Nanobody design against a UPF0758 domain-containing protein from Micrococcaceae

Target: MREHTSIAQMSIGDRPRERLLSVGIRRLRDVEVLAVIIGSGIRSCSSVELAARILHRTSGAAGLAEASLEQLLEVDGVGPALAMRIVAGSELSRRAARRAKG

Starting nanobody, numbered sequentially along the chain: EVQLQASGGGFVQPGGSLRLSCAASGYNLSIFDMGWFRQAPGKEREFVSAIEAGGGGPTYYADSVKGRFTISRDNSKNTVYLQMNSLRAEDTATYYCAPVYTYSGGYSPLFYDYWGQGTQVTVSS

The predicted pose of the binder on its target:
């Protein structure tokens, strides 16, 4: 980001939550949805940057749904707590989808 | 190492047109917003244009190229394009493509180390 844009800048990590509230979850891009799940980034990496690393590793949201805990832990900046949260969320979604089909 | 392949550069007269392409093998570009950037010798790399992830997403342009350049993407071909019309001498630069995150008022590059070599555009009479 160039210096003049940074005077109007707000934290990149806060943008997805603000957009969720203003335009709704269905208008968010995949990287933004994952950033909201991540919440806060780490000192070296915003939540959006972490989300991008994960989605790159998994080749998109579909691959994320199939990702193992071990695969997620290989992503730079992803620790055990975050990896477990993602895997648990994917599992809950899988269970919801199967129950809807019966 | 992830590398994006920008291509389509060349020599062109002022007022002419070129179409740049950005492709990656083995990587799904449709996941990310994608941007075009350019750098002339001795100058800082500058933003040119961006397109949001997905099909038909919003597009963004630097003021210096608005109305002359058009960004587009074809997710079935895993490719992003930059149509450059009414080219001027000041458009001479190496052009790069990269994944970005676009938001109101700005953008942030996502993977600085993966931008590749770029493609040279030279506009001269």
């Amino acid at each position: 980001m160039r210096e003049h844009t940074s005077i109007a800048q707000m934290s990149i990590g806060d943008r997805p939550r603000e957009r969720l509230l203003s335009v709704g979850i269905r208008r968010l891009r995949d990287v933004e949805v994952l950033a909201v799940i991540i919440g806060s980034g780490i000192r070296s990496c915003s939540s959006v940057e972490l989300a991008a690393r994960i989605l790159h590793r998994t080749s998109g949201a579909a691959g994320l749904a199939e990702a193992s805990l071990e695969q997620l832990l290989e992503v730079d900046g992803v620790g055990p707590a975050l990896a477990m949260r993602i895997v648990a969320g994917s599992e809950l979604s899988r269970r919801a989808a199967r129950r809807a089909k019966g | 190492e992830v590398q994006l392949q920008a291509s389509g550069g060349g020599f062109v007269q002022p007022g002419g047109s070129l179409r740049l392409s950005c492709a990656a093998s083995g990587y799904n570009l449709s996941i990310f917003d994608m941007g075009w950037f350019r750098q002339a010798p001795g100058k800082e790399r500058e933003f040119v244009s961006a397109i949001e992830a997905g099909g038909g997403g919003p597009t963004y342009y630097a003021d210096s190229v608005k109305g002359r350049f058009t960004i587009s993407r074809d997710n079935s071909k895993n490719t992003v394009y930059l149509q450059m019309n009414s080219l001027r001498a000041e458009d001479t630069a190496t052009y790069y493509c990269a994944p970005v995150y676009t938001y109101s008022g700005g953008y942030s590059p996502l993977f600085y180390d993966y931008w590749g070599q770029g493609t040279q555009v030279t506009v001269s009479s």

All structures and binding outcomes here were predicted by computation, and none was measured.

1. Y101V greatly underperformed the starting design, the first reference, in silico. In the binder's CDR3, Tyr101 had packed against target Ile12, Arg15, Glu32 and Val48 and hydrogen-bonded to Glu32. With valine, the complex could not be modelled reliably. Valine lacks both the reach and the hydroxyl of tyrosine, so the substitution probably removed an anchor.

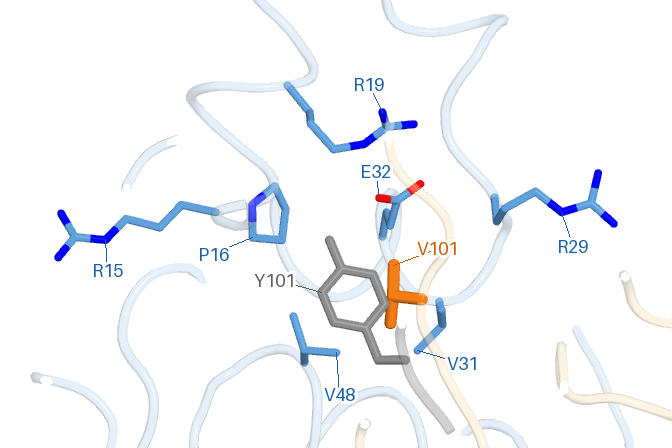
Y101V near target Arg15, Glu32 and Val48, with the old side chain gray, the new one orange and target residues blue. Throughout, dashed lines are the polar contacts of just the one model drawn; some don't hold up in repeat predictions, and the text doesn't count them.

2. E52Y, in CDR2, left predicted binding essentially unchanged. The binder's Glu52 had formed a salt bridge with target Arg29, whereas tyrosine hydrogen-bonded to it and kept the packing. One interaction seemed to substitute for the other, and the reference stayed the same.

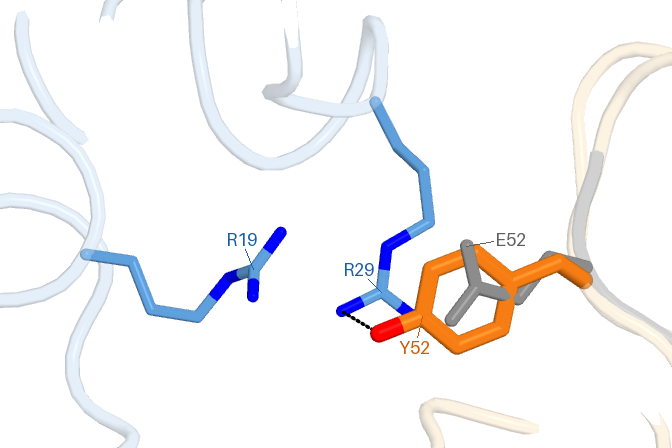
E52Y beside target Arg19 and Arg29.

3. F111L was predicted to be beneficial and became the reference. Like the phenylalanine before it, Leu111 in CDR3 lay against target Ala52, Arg53 and His56, but its backbone also hydrogen-bonded to Glu49. The binder's Phe32 and Leu110 gained contacts with target Leu55 and Val48, respectively. The smaller side chain may have let the binder settle closer to this helix.

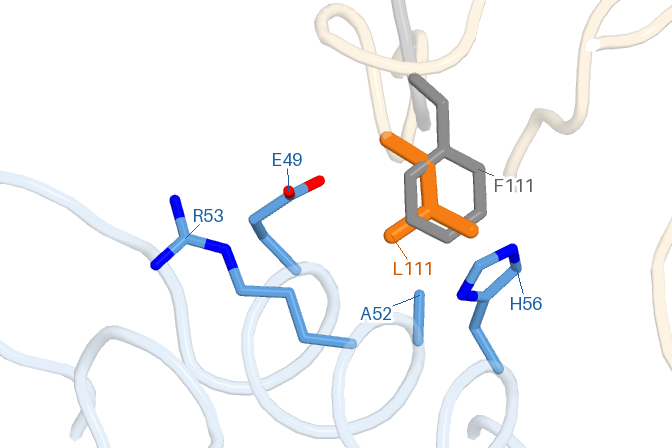
F111L against target Glu49, Ala52, Arg53 and His56.

4. With D33S + Y107V + S108D, predicted affinity fell sharply. The binder's Asp33, in CDR1, had made a salt bridge with target Arg29. In CDR3, Tyr107 had only grazed target Glu3 and His4, and Ser108 had no consistent partner. The variant gave no dependable complex. Losing the salt bridge or adding a negative charge near target Glu3 could have hurt, but the causes were not separated.

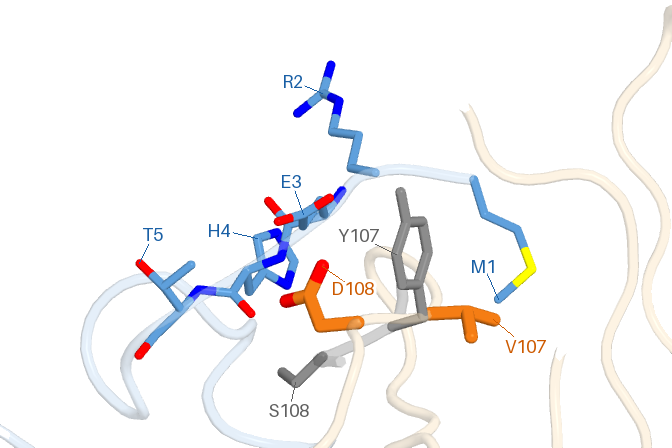
Y107V + S108D, laid onto the earlier design's pose, near target Met1 to Thr5.

5. Y103N brought a large predicted loss. Tyr103 in CDR3 had rested on target Met10, and with asparagine the binder's placement became uncertain. An aromatic ring suits methionine's nonpolar side chain better than a short amide does, although that one contact hardly explains so large an effect.

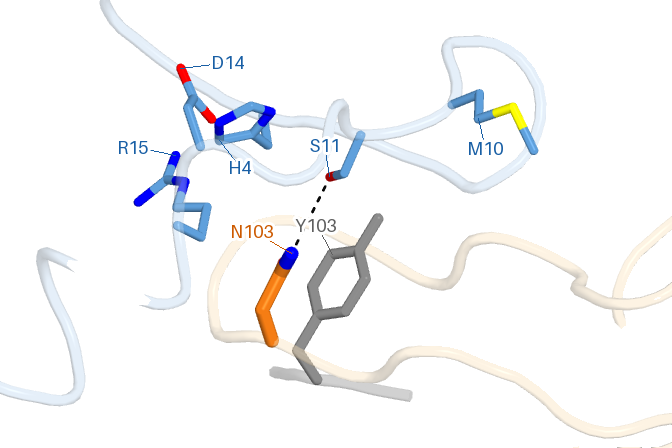
Y103N near target His4, Met10 and Asp14.

6. A53V was predicted to be neutral and was not kept. The binder's Ala53, in CDR2, had no lasting target contact in this reference. Valine reached target Arg29, but the neighbouring binder Glu52 stopped packing against it, so the two changes may have cancelled.

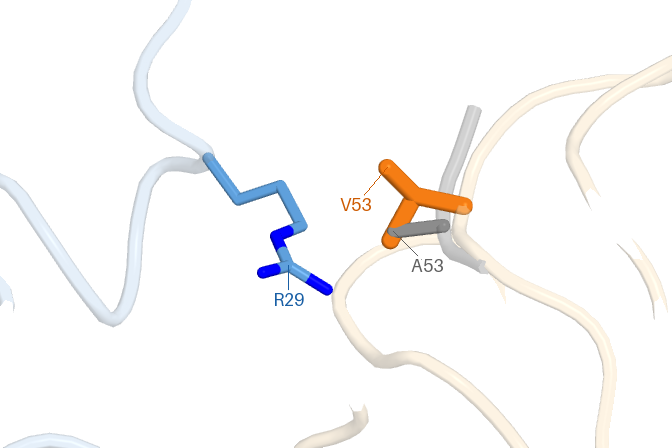
A53V beside target Arg29.

7. E52Y + S108Y outperformed the reference in silico and replaced it. The binder's Tyr52 again traded a salt bridge with target Arg29 for a hydrogen bond. Where Ser108 had no regular contact, Tyr108 packed against target His4, Thr5, Ser6, Met10, Ser46 and Val48 and hydrogen-bonded to Ser46. Since E52Y alone had been neutral on the starting design, the gain more likely came from this ring, which joined the target's N-terminal segment to a second patch.

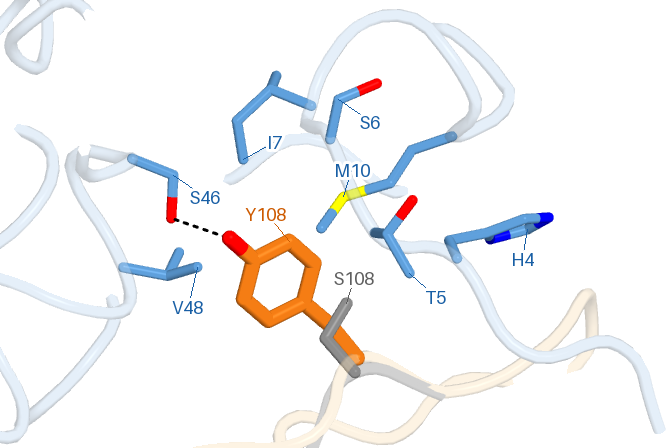
S108Y among target His4, Thr5, Ser6, Met10, Ser46 and Val48.

8. Predicted binding was reduced by F32Y + Y114N. In CDR1, Phe32 had contacted target Val31, Ala52, Leu55 and His56. Tyrosine added hydrogen bonds to the backbone of target Ala52 and His56 but lost Leu55. At the end of CDR3, Asn114 gave up the packing that Tyr114 had made on target His56. The new hydrogen bonds apparently did not repay the lost packing, though either substitution could have been responsible.

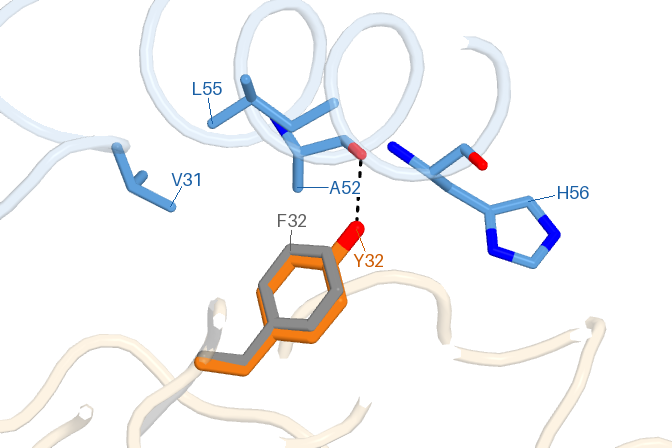
F32Y near target Val31, Ala52, Leu55 and His56.

9. The reversion L111F was predicted to be deleterious. Phenylalanine still touched target Ala52, Arg53 and His56, but the backbone hydrogen bond to Glu49 disappeared. The binder's Tyr108 gained a hydrogen bond to target Glu49 while leaving Met10 and no longer packing on Ser46, and Tyr101 lost target Pro16. As in variant 3, leucine seemed to seat CDR3 better.

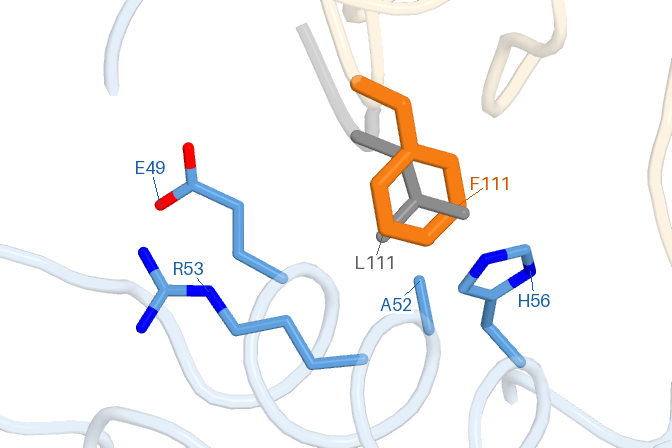
L111F against target Glu49, Ala52, Arg53 and His56.

10. Y27N made no appreciable difference to predicted affinity, and the reference was retained. Tyr27 in CDR1 had leaned on target His56. Asparagine kept that contact and added a hydrogen bond, suggesting that a ring was dispensable here.

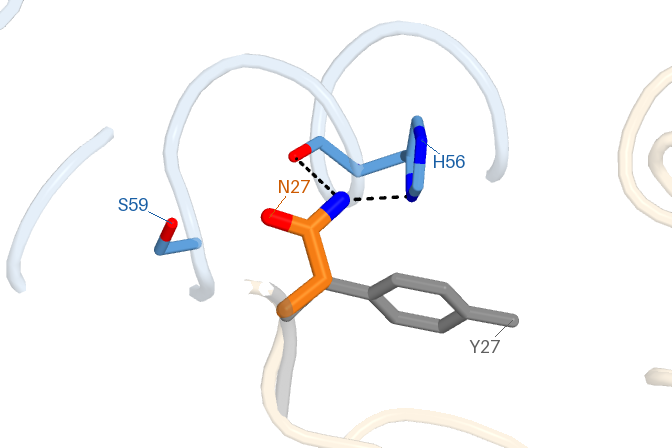
Y27N near target His56 and Ser59.

11. For G106R + L110Y, both in CDR3, predicted binding was greatly reduced. Gly106 had brushed target Met1, Arg2 and His4, whereas arginine only skimmed Ala8. Tyr110 kept leucine's partners, target Val48, Glu49 and Ala52, but the binder shifted. Its Tyr103 gained contacts with target Arg15, Glu18 and Arg19, while framework Arg45 lost a salt bridge to target Glu3, and framework Phe47 and Tyr60 left target Met1. Added bulk at either position may have dislodged the binder from the target's N terminus.

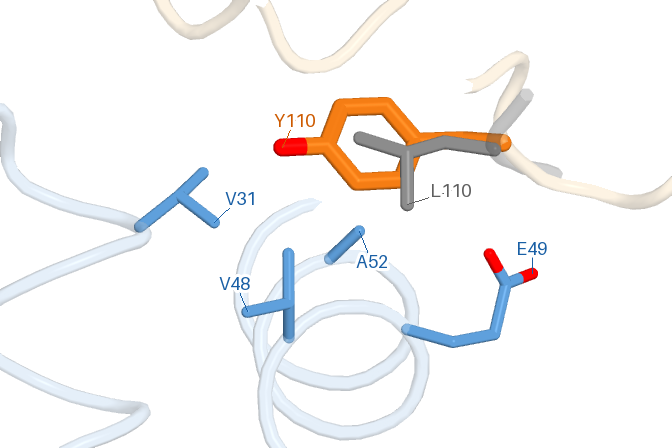
L110Y near target Val31, Val48, Glu49 and Ala52.

12. Y52A underperformed in silico. The binder's Tyr52 had both packed against and hydrogen-bonded to target Arg29, and alanine did neither. Binder Ala53 also lost Arg29, and a new hydrogen bond to it from binder Thr102 evidently did not compensate. Together with variant 2, this suggested that the position needed a side chain long and polar enough to engage the arginine.

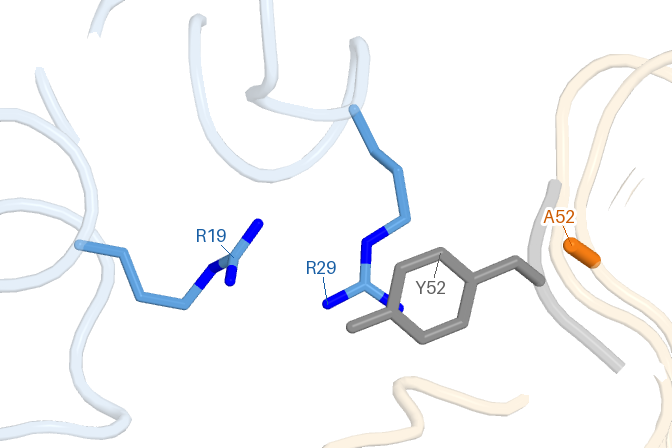
Y52A beside target Arg19 and Arg29.

13. Predicted affinity fell steeply with Y52E + A53V + L111F. The binder's Glu52 restored the salt bridge to target Arg29, and Val53 touched that arginine as alanine had. Phe111 again lacked the backbone hydrogen bond to target Glu49, and binder Tyr101 and Tyr108 lost target Pro16 and Met10, respectively. L111F alone had cost less, so the CDR2 substitutions probably added to the loss, although their contacts did not show how.

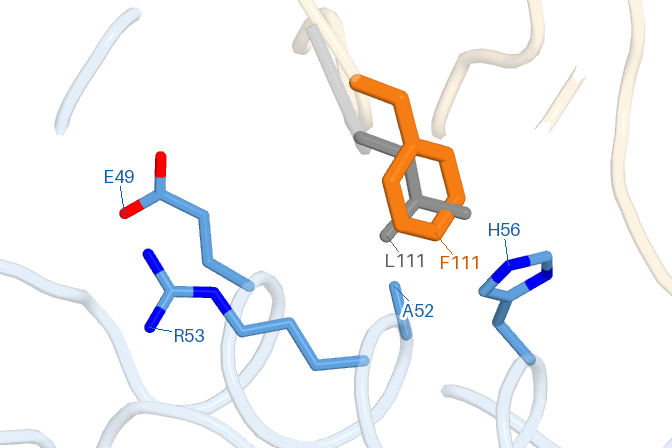
L111F, one of this variant's substitutions, against target Glu49, Ala52, Arg53 and His56.

14. G105A + L111I was predicted to be strongly deleterious. Gly105 in CDR3 had lightly touched target Arg2, His4 and Asp14, and alanine kept only the slight contact with Asp14. Ile111 retained target Ala52 but lost Arg53, His56 and the backbone hydrogen bond to Glu49. Isoleucine branches closer to the backbone than leucine and may have fitted the helix poorly, but a cost from G105A could not be excluded.

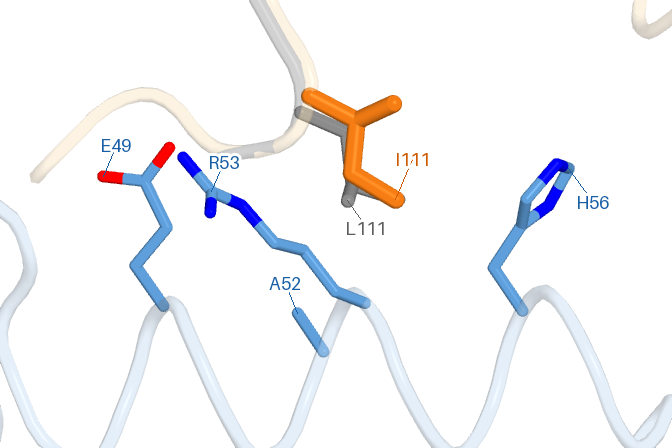
L111I near target Glu49, Ala52, Arg53 and His56.

15. Y107F produced a large predicted loss. In this reference, the binder's Tyr107 lay along target Met1, Arg2 and Glu3, with backbone-to-backbone hydrogen bonds to Arg2 and His4. Phenylalanine preserved all of these but lost the side-chain hydrogen bond to Glu3. Only a hydroxyl had been removed, so its bond to the carboxylate probably helped secure the target's N-terminal segment.

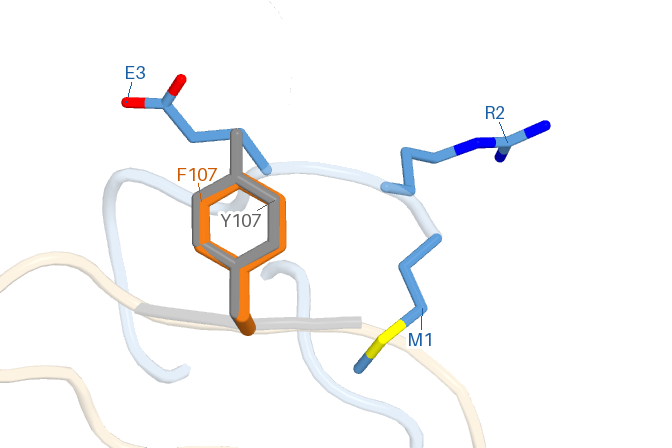
Y107F along target Met1, Arg2 and Glu3.

16. With Y27N + T102V + G105S, predicted binding was improved, and the variant became the reference. The binder's Asn27 still touched target His56, and Val102 in CDR3 kept threonine's backbone hydrogen bond to target Arg29. Ser105 turned glycine's glancing contact with target Asp14 into a hydrogen bond. Y27N had been neutral alone, which pointed to the CDR3 pair. The new bond is a plausible cause, but G105S was never separated from T102V.

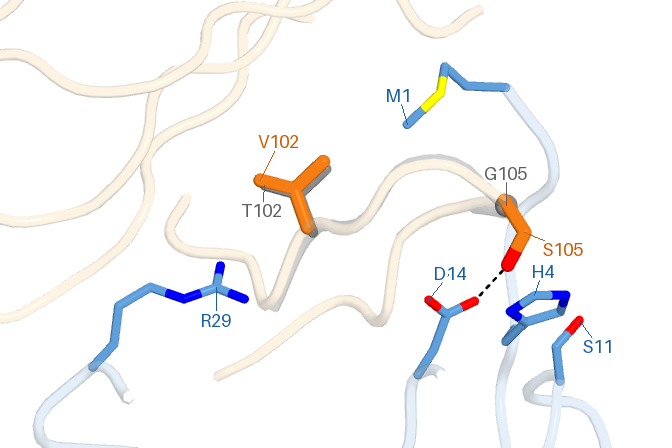
T102V + G105S with target His4, Asp14 and Arg29.

The best design was variant 16, carrying Y27N + E52Y + T102V + G105S + S108Y + F111L. It far outperformed the starting nanobody in silico, and its interface was modelled with confidence.

Final nanobody: EVQLQASGGGFVQPGGSLRLSCAASGNNLSIFDMGWFRQAPGKEREFVSAIYAGGGGPTYYADSVKGRFTISRDNSKNTVYLQMNSLRAEDTATYYCAPVYVYSSGYYPLLYDYWGQGTQVTVSS

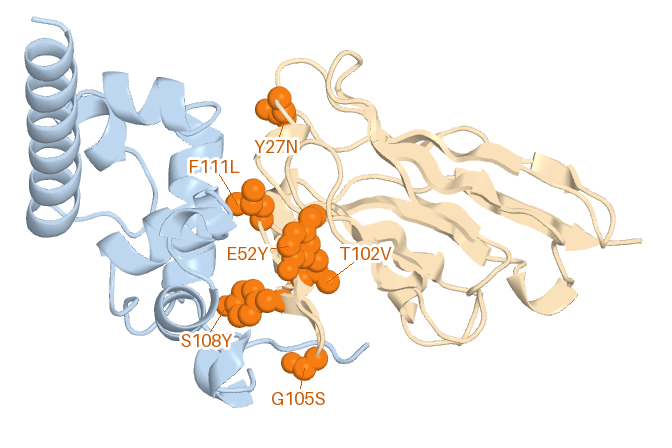
The final complex, with the target pale blue, the binder pale orange and side chains that differ from the start as orange spheres.

Against this target, the predictions favor a CDR3 rich in tyrosines that both pack and hydrogen-bond: Tyr101 to target Glu32, Tyr103 to His4, Tyr107 to Glu3 and Tyr108 to Ser46. A small hydroxyl side chain at binder position 105 appears to suit target Asp14. On the target helix from Val48 to His56, they favor leucine at binder position 111, supported by the binder's Leu110, Phe32 and Tyr114. Target Arg29 is served by binder Asp33 and by tyrosine or glutamate at 52, while binder positions 27 and 53 tolerated the changes tried alone.

The predictions argue against shrinking the binder's Tyr52 to alanine, replacing Tyr101 or Tyr103 with small residues, removing the Tyr107 hydroxyl, or putting phenylalanine at 111. Isoleucine at 111, added bulk at 106 or 110, and aspartate at 108 are also suspect, though each was tried only in combination.